The target is a circadian clock KaiB family protein from Nocardioides sp., possibly a single domain of it.

Target sequence (residues cited without a prefix): MNHDCAIEPGDQAEVSHQFRLFIAGASPRSARARNNLVRVCDDTVPGDYAIEVVDVLDQPDLAEDFSVLATPLVVRVTPLPPRRAVGDFTDLQRLAAAMDLYRLPQEESTT

Starting antibody Fv (heavy chain H: and light chain L:, each numbered sequentially): VH: EVKLEESGGGLVQPGRSMKLSCVASGFRFRYSRMNWVRQSPEKGLEWIAQIWSKSMNAETYYSDSVKGRFTISRDDSKSSVYLQMKNLRSEDMGIYYCTWGGYRIHNWGQGTSVTVSS VL: DVVMTQTPLSLPVSLGDQASISCRSSQSLDDIFGYPYLHWYLQKPGQSPKLLIHRVSNRASGVPDRFSGSGSGTDFTLKISRVEAEDLGVYFCSQSDVNTSTFGGGTKLELK

Folding the sequences together gives this model.
Amino acid sequence: MNHDCAIEPGDQAEVSHQFRLFIAGASPRSARARNNLVRVCDDTVPGDYAIEVVDVLDQPDLAEDFSVLATPLVVRVTPLPPRRAVGDFTDLQRLAAAMDLYRLPQEESTT
Amino acid sequence: EVKLEESGGGLVQPGRSMKLSCVASGFRFRYSRMNWVRQSPEKGLEWIAQIWSKSMNAETYYSDSVKGRFTISRDDSKSSVYLQMKNLRSEDMGIYYCTWGGYRIHNWGQGTSVTVSS
Amino acid sequence: DVVMTQTPLSLPVSLGDQASISCRSSQSLDDIFGYPYLHWYLQKPGQSPKLLIHRVSNRASGVPDRFSGSGSGTDFTLKISRVEAEDLGVYFCSQSDVNTSTFGGGTKLELK
């Protein structure tokens, strides 16, 4: 089991950027929000993010815990402090700024 | 070190089924998007299917050439991705690569060969 | 569907030559960050492809600086300033969207 793998999945340090994307059912607006969030994360923190999609119709208690009043809503859960943005995120630069993901590409942290 | 190891290829008759497997290590598999890409002399490299992380509902996407015949799936407990291929045609012959990546492919496996011959 | 067209199909060189490979897309690949999702892969003989350059001009880890990429819109170029023996193989360009990718037909870099 462990002779070819030094580290098991789940034993690694978590990714640095964790997001929850709250949606209300499948819709073109929900799909745009998800795709735009993925695009921003891939451009700014490739390989170092996780996105959990939460359908508030399926998980109303979790939506209440996060005070979800409108969808789509993204919450950057980590790093602290948390960040929030509502909409379908068509302005990718605004989404990146809201999630504190604006970084210069020549820095080591993008590798 | 990232490793992607495909298996399950071989000779198959047209109209039959085959399942490919890929075992991954060296990266955060459960948060990763995974793909299958095939290579043939006639068509070159062709993206076939993508599966997103379970946290993004394990969404799946297929090229039109395989939609309805192929199914991509994942098992995060085994760090594995699969490709179930049904109703194989001669046009499906080639080398199948398991790949890690979304907007770009970070890593490719070594490939497993699929020969469709009557 | 975005069609990626590479030229030439075969590029014979001598070691030490400069090489230039063209990739053209059927649609503009421009992006709001100024860098289209256009990538280059090298497949050496008997090996699987490996990422060489991503987002037009960014070299992947371990890729020597003799490789450079440029371009915008529909026209992209990979240049090798001084070809070495380990550079021989087939070069593929590719473009990606969020959940799809398409590849060029490949350019074989080979000795004269």
């Amino acid at each position: 089991m462990n002779h070819d793998c030094a580290i098991e999945p789940g034993d690694q340090a978590e990714v640095s950027h964790q997001f929850r994307l709250f949606i209300a059912g499948a819709s073109p607006r929900s799909a745009r929000a998800r795709n735009n969030l993925v695009r921003v994360c891939d451009d700014t923190v490739p390989g170092d993010y996780a996105i959990e999609v939460v359908d508030v119709l399926d998980q109303p208690d979790l939506a209440e815990d996060f005070s979800v009043l409108a969808t789509p809503l993204v919450v950057r859960v980590t790093p602290l402090p948390p960040r929030r943005a509502v909409g379908d995120f068509t302005d990718l630069q605004r989404l990146a700024a809201a999630m504190d993901l604006y970084r210069l590409p020549q820095e080591e942290s993008t590798t | 070190e990232v490793k992607l190891e495909e298996s399950g290829g071989g000779l198959v008759q047209p109209g039959r089924s085959m399942k490919l497997s890929c075992v991954a290590s060296g990266f955060r598999f459960r948060y990763s998007r995974m793909n299958w890409v095939r290579q043939s002399p006639e068509k070159g490299l062709e993206w076939i299917a993508q599966i997103w992380s379970k946290s993004m509902n394990a969404e799946t996407y297929y090229s039109d050439s395989v939609k309805g015949r192929f199914t991509i799936s994942r098992d995060d407990s085994k760090s594995s991705v699969y490709l179930q291929m049904k109703n194989l045609r001669s046009e499906d012959m080639g080398i199948y690569y398991c790949t890690w990546g979304g907007y770009r492919i970070h890593n490719w496996g070594q490939g497993t060969s699929v020969t469709v011959s009557s | 569907d975005v069609v990626m067209t590479q030229t030439p199909l075969s590029l014979p060189v001598s070691l030490g030559d400069q090489a230039s490979i063209s990739c053209r897309s059927s649609q503009s690949l421009d992006d709001i960050f100024g860098y289209p999702y256009l990538h280059w892969y090298l497949q050496k003989p008997g090996q699987s492809p490996k990422l060489l350059i991503h987002r037009v001009s960014n070299r992947a880890s371990g890729v020597p600086d003799r490789f450079s990429g440029s371009g915008s819109g529909t026209d992209f170029t990979l240049k090798i300033s001084r070809v070495e023996a380990e550079d021989l193989g087939v070069y593929f360009c590719s473009q990606s969207d969020v959940n799809t990718s398409t590849f060029g037909g490949g350019t074989k870099l080979e000795l004269k």

Nothing here comes from a measurement; every structure and outcome is a computed prediction.

Would the L:Asp31Tyr mutant be a stronger or a weaker candidate for binding the target?

Prediction: Stronger, it seems, and it becomes the working design. In CDR-L1, L:Asp31 forms a salt bridge with the helix residue Arg39, whereas the tyrosine makes no lasting contact. Elsewhere, L:Val98 now packs against Arg39 and H:Tyr31 against Val15. The benefit may be indirect, with better packing outweighing the lost charge pair.

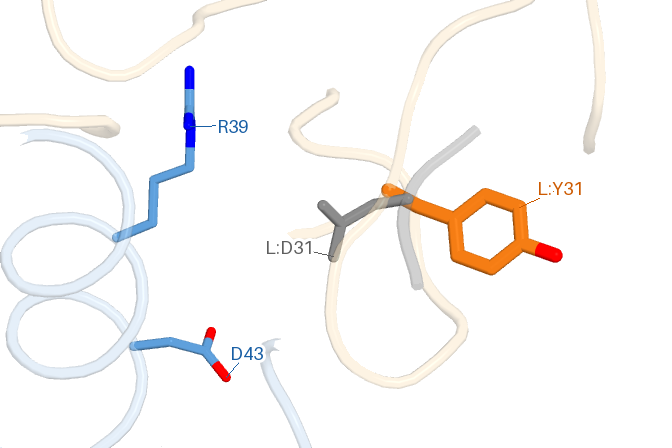
L:Asp31Tyr beside Arg39 and Asp43, with the old side chain gray, the new one orange and target residues blue. Only one of the repeated predictions is pictured each time, with dashes for its possible hydrogen bonds; only those that persist from model to model count as bonds in the text.

Suppose we are deciding whether to order the double mutant H:Tyr31Phe, H:Tyr103Ile. Does it bind better or worse than the working design?

Prediction: Better, so both mutations are kept. In CDR-H1, phenylalanine holds on to Ala50 but gives up Val15. In CDR-H3, isoleucine lies against Asp42 as the tyrosine did. Neither hydroxyl appears essential, but these contacts do not explain the gain or show which mutation supplies it.

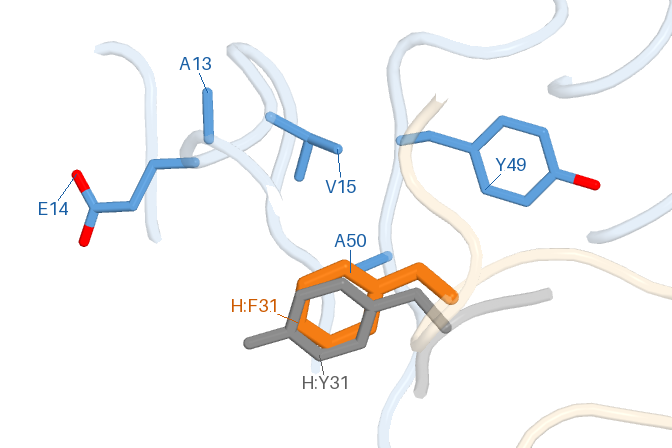
H:Tyr31Phe with Ala13, Glu14, Val15, Tyr49 and Ala50.

Is the combination of H:Ser55Ala, L:Tyr35Met and L:Ser57Gly a gain or a loss for binding?

Prediction: Seemingly a loss, and we drop it. H:Ser55, in CDR-H2, meets a target strand, hydrogen bonding to the Ile51 backbone, packing against Glu52 and pairing backbone to backbone with Val53. Alanine, lacking the hydroxyl, keeps only that last bond. L:Met35 picks up Gln106, while L:57 has no stable contact before or after. The loosened hold on the strand is a plausible cause, though it is not tested alone.

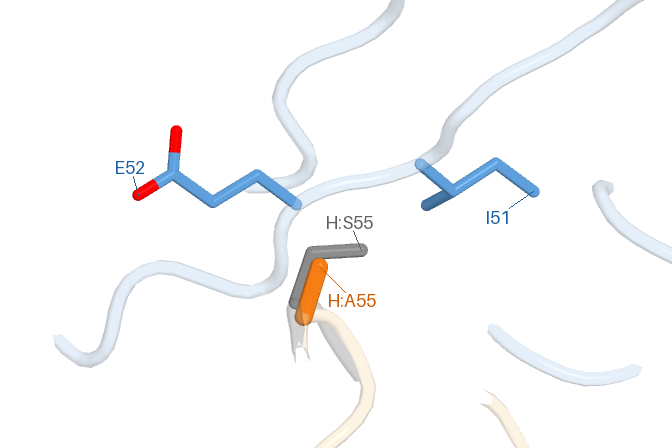
H:Ser55Ala beside Ile51 and Glu52.

Would H:Arg28Asn, H:Phe31Tyr and H:Trp52Phe together make a stronger or a weaker candidate?

Prediction: Stronger, it seems, and all three enter the working design. In CDR-H1, H:Asn28 preserves the arginine's contact with Val15 and adds a hydrogen bond to the Ala13 backbone, a job well suited to a short amide. The restored H:Tyr31 reaches Val15 as well as Ala50. H:Phe52 covers Arg34 and Val38 just as the bulkier tryptophan did, and L:Asn99 gains a hydrogen bond to Arg34. Any of the three mutations could contribute.

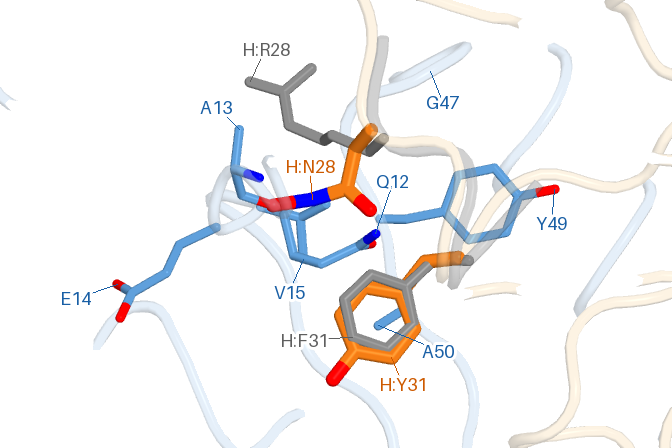
H:Arg28Asn and H:Phe31Tyr among Ala13, Glu14, Val15, Tyr49 and Ala50.

If we order H:Gly102Ile with L:Tyr31Asp, should we expect better or worse binding?

Prediction: Much worse, so the working design stands. H:Gly102 only grazes Asp42, and isoleucine finds no stable partner. L:31 stays out of contact, so bringing back the aspartate does not bring back its salt bridge. The antibody shifts: H:Asn28 gains a bond to the Glu14 backbone, but L:Ile32 loses Arg39, and L:Phe33 loses Asp43 and Ala96. A branched side chain may fit poorly where glycine was, or the reversion may undo the earlier benefit.

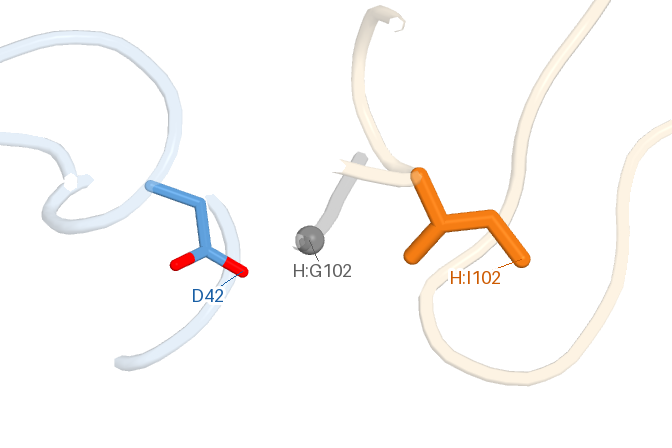
H:Gly102Ile beside Asp42.

In your view, is H:Asn28Tyr with L:Arg55Val a gain or a loss?

Prediction: Seemingly a loss, and neither is kept. H:Tyr28 rests on Glu14 and Val15 but lacks the hydrogen bond to Ala13. In CDR-L2, L:Arg55 packs against Asp43 and forms a salt bridge with it, and the short, uncharged valine does neither. As the antibody moves, H:Arg30 pairs with Glu14 and L:Phe33 leaves Val40. The new contacts apparently fail to repay those lost.

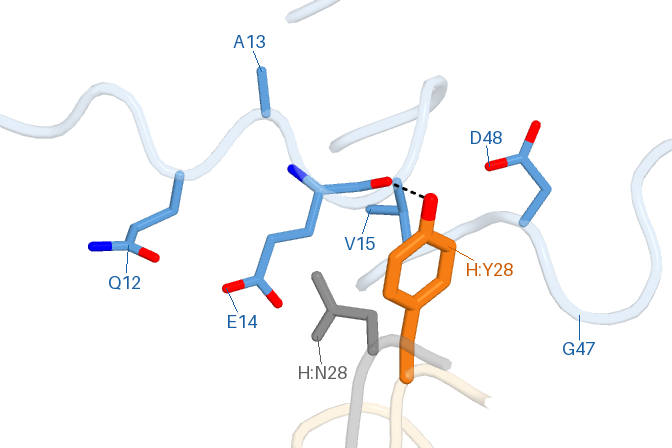
H:Asn28Tyr with Ala13, Glu14, Val15, Gly47 and Asp48.

Would the H:Ile103Gly mutant be a stronger or a weaker candidate?

Prediction: Neither; it seems equivalent, and we keep the isoleucine. H:Ile103 packs against Arg39 and Asp42 and bonds to Asp42 through its backbone, while glycine merely brushes Asp42. The H:Tyr61 hydrogen bond to Arg34 and the L:Phe33 contact with Val40 also disappear. The contacts do not explain why this costs so little, but the position seems tolerant.

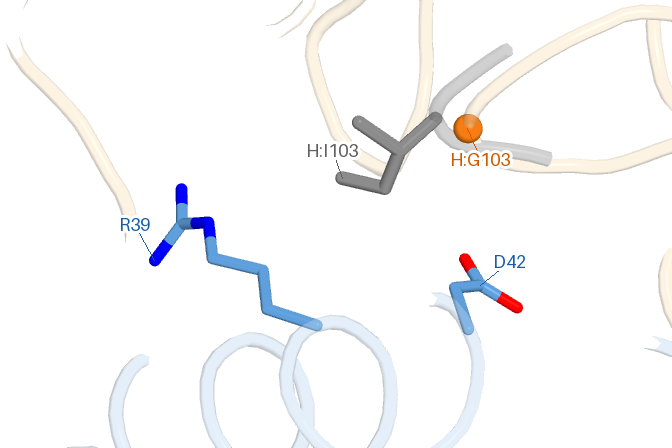
H:Ile103Gly beside Arg39 and Asp42.

Next on the order form is H:Ser53Leu with L:Ile32Gln. Does it bind better or worse than the working design?

Prediction: Far worse, so we pass. L:Ile32 packs against Arg39 and Leu92, and the polar glutamine holds neither. In CDR-H2, H:Ser53 skims Ile51, and leucine only skims Tyr49 and Ala50. The antibody repositions, separating H:Asn28 from Val15 and H:Ser55 from Glu52. Lost hydrophobic packing in the light chain, added bulk in the heavy chain, or both could be responsible.

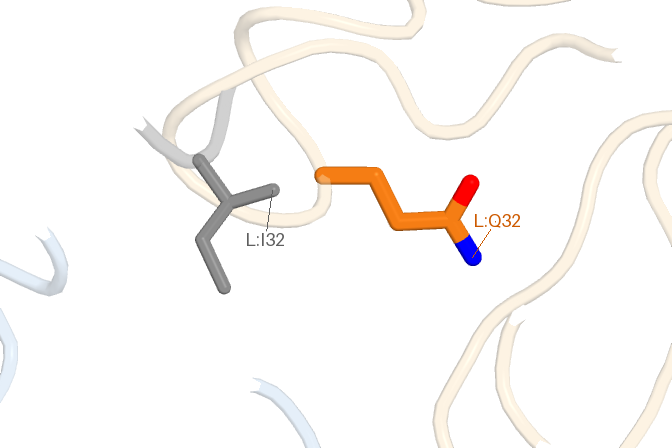
L:Ile32Gln, with the old binder laid onto the new pose and no target residue close enough to draw.

Would you call H:Tyr31Asn a gain or a loss for binding?

Prediction: Seemingly a loss, and the tyrosine stays. Its ring spans Val15 and Ala50, while asparagine reaches only Ala50, and a new contact between L:Ile32 and Asp43 does not compensate. Recall that phenylalanine also missed Val15, yet belonged to an improved mutant. The broad aromatic surface may therefore matter more than that particular contact.

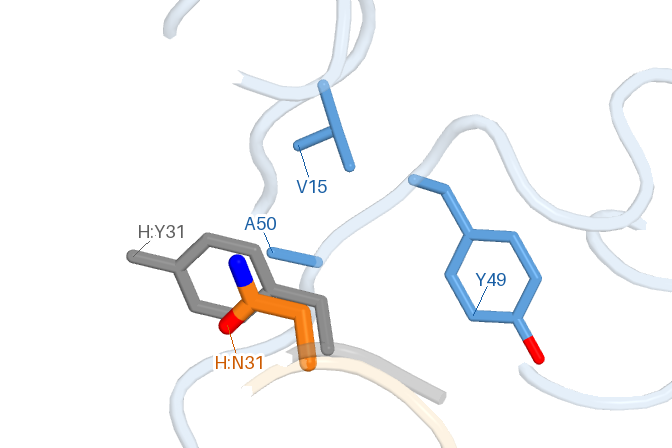
H:Tyr31Asn with Val15, Tyr49 and Ala50.

Would H:Arg30Ser, H:Met56Glu and L:Tyr35Phe give us a stronger or a weaker candidate?

Prediction: Far weaker, it seems, and we discard it. No reliable binding arrangement emerges, so we can reason only from the old contacts. H:Arg30 and L:Tyr35 have no regular partners, but H:Met56 in CDR-H2 nestles among Arg34, Val38, Ile51 and Val53, between helix and strand. Burying a carboxylate in that largely hydrophobic patch is likely costly, making glutamate the main suspect.

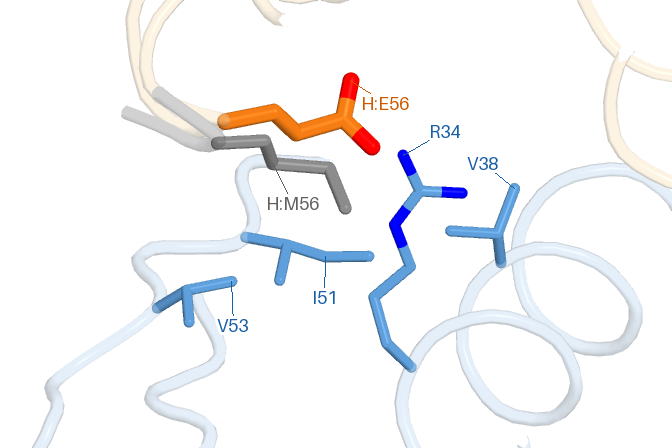
H:Met56Glu, laid onto the earlier design's pose, with Arg34, Val38, Ile51 and Val53.

Before ordering H:Asn28Tyr, H:Tyr31Lys and H:Ser53Arg together, should we expect better or worse binding?

Prediction: Much worse, and the working design is unchanged. Here too the model cannot place the antibody with confidence. The mutations remove the amide that bonds to Ala13, swap the ring over Val15 and Ala50 for a flexible charged chain, and put a long arginine where serine just reaches Ile51. Each could disturb the heavy chain's fit, and we cannot separate their effects.

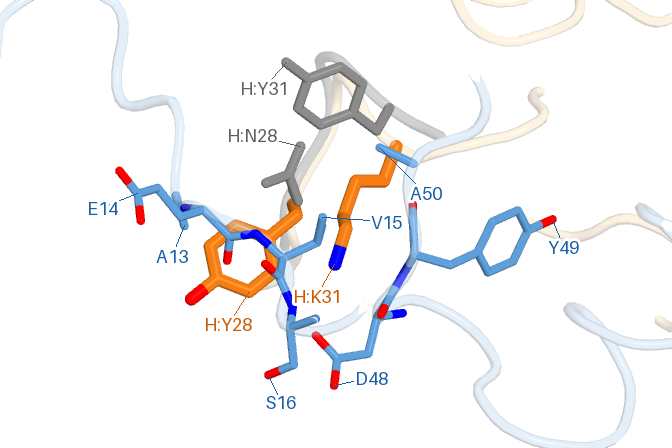
H:Tyr31Lys and H:Asn28Tyr, laid onto the earlier design's pose, with Ala13, Glu14, Val15, Tyr49 and Ala50.

What do you make of L:Tyr37Arg, a gain or a loss?

Prediction: Seemingly a large loss, so it is rejected. L:Tyr37, in CDR-L1, hydrogen bonds to the Arg39 backbone. Arginine keeps that bond and adds a salt bridge to Asp43, but presses its positive charge against Arg39. Meanwhile L:Arg55 loses its own bridge to Asp43, L:Ile32 loses Arg39 and L:Phe33 loses Val40, although L:Tyr31 now reaches Asp43 and Leu92. The mutant probably pays for charge repulsion while merely trading one salt bridge for another.

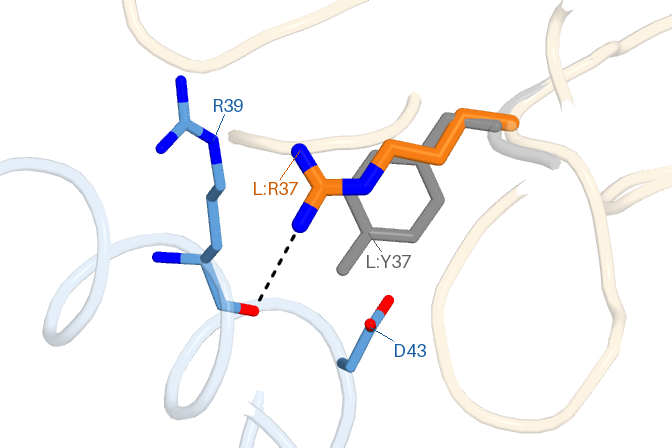
L:Tyr37Arg beside Arg39 and Asp43.

Would the triple mutant H:Tyr31Phe, H:Met56Val, H:Ile103Arg be a stronger or a weaker candidate?

Prediction: Far weaker, it seems, and none of it is kept. H:Val56 touches only Tyr49, abandoning the methionine's patch. H:Phe31 moves off Ala50 to lie against Asp11, Glu14 and Val15, and H:Arg103 packs against Asp42 without a salt bridge and loses Arg39. The whole antibody slides, with H:Ser55 pairing its backbone with Ile51 and H:Phe52 leaving Arg34. Since H:Phe31 was tolerated earlier, suspicion falls on the short valine or the added charge.

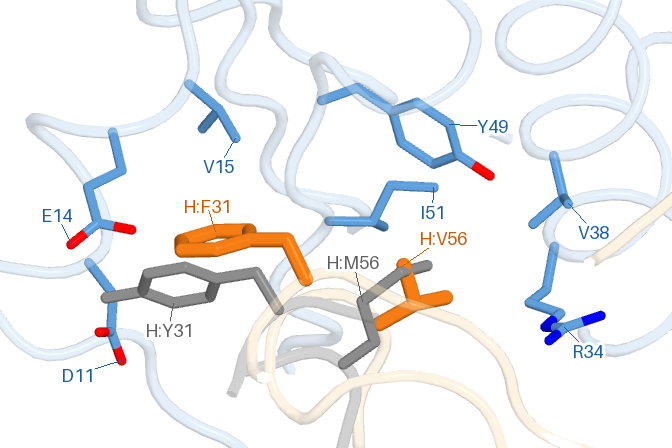
H:Met56Val and H:Tyr31Phe, with the old binder laid onto the new pose, near Val15, Arg34, Val38, Tyr49 and Ile51.

Say we order the L:Val98Thr mutant. Does it bind better or worse than the working design?

Prediction: Worse, so we keep the valine. In CDR-L3, L:Val98 packs against Asn35, Val38 and Arg39. Threonine has nearly the same shape, with a hydroxyl replacing a methyl, yet loses Arg39. So do L:Ile32 and the salt-bridging L:Asp97, and L:Phe33 slips off Val40, although L:Tyr37 gains packing on Arg39. This spot appears to prefer a nonpolar side chain.

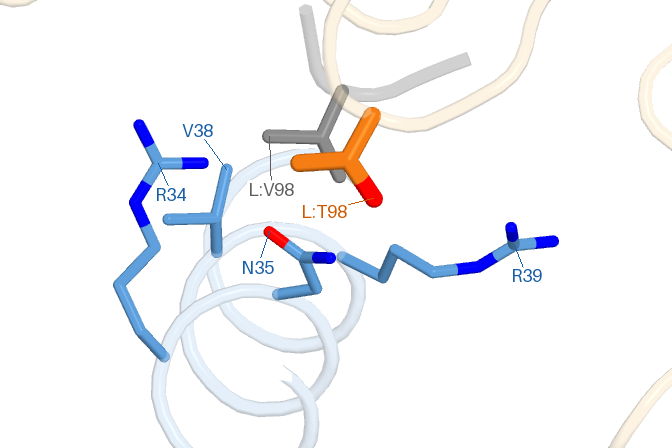
L:Val98Thr with Arg34, Asn35, Val38 and Arg39.

The best design overall carries H:Arg28Asn, H:Trp52Phe, H:Tyr103Ile and L:Asp31Tyr, with H:31 back at its original tyrosine. It is predicted to bind far better than the start, through a confidently modelled interface.

Final sequence: VH: EVKLEESGGGLVQPGRSMKLSCVASGFNFRYSRMNWVRQSPEKGLEWIAQIFSKSMNAETYYSDSVKGRFTISRDDSKSSVYLQMKNLRSEDMGIYYCTWGGIRIHNWGQGTSVTVSS VL: DVVMTQTPLSLPVSLGDQASISCRSSQSLDYIFGYPYLHWYLQKPGQSPKLLIHRVSNRASGVPDRFSGSGSGTDFTLKISRVEAEDLGVYFCSQSDVNTSTFGGGTKLELK

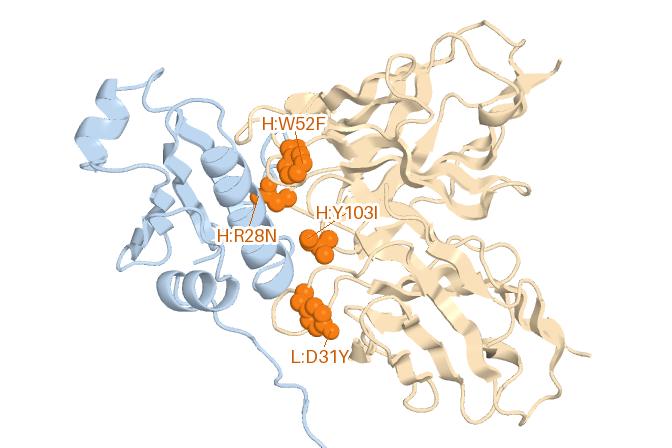
The final complex, with the target pale blue, the binder pale orange and side chains that differ from the start as orange spheres.

What, then, does this target want? Along the helix from Arg34 to Thr44 and its neighbors, the predictions favor hydrophobic packing: H:Met56 reaching between Val38 and the strand, H:Phe52 over Arg34 and Val38, L:Val98 against Arg39, and L:Ile32 and L:Phe33 extending to Leu92 and Ala96. The favored design also matches that helix's charges, pairing H:Glu59 with Arg34, L:Asp97 with Arg39, H:Arg33 with Asp42 and L:Arg55 with Asp43. Exposed target backbone appears to suit neutral hydrogen bond donors, namely H:Asn28 at Ala13, H:Ser55 at Ile51 and L:Tyr37 at Arg39. H:31 seems to want an aromatic ring, while H:103 is more forgiving.

The clearest predicted penalties come from a positive charge at L:37 and small polar replacements at H:31 and L:98. With less certainty, because those mutations came in groups, the predictions also argue against charging or shortening H:56, making L:32 polar, and enlarging H:53 or H:102.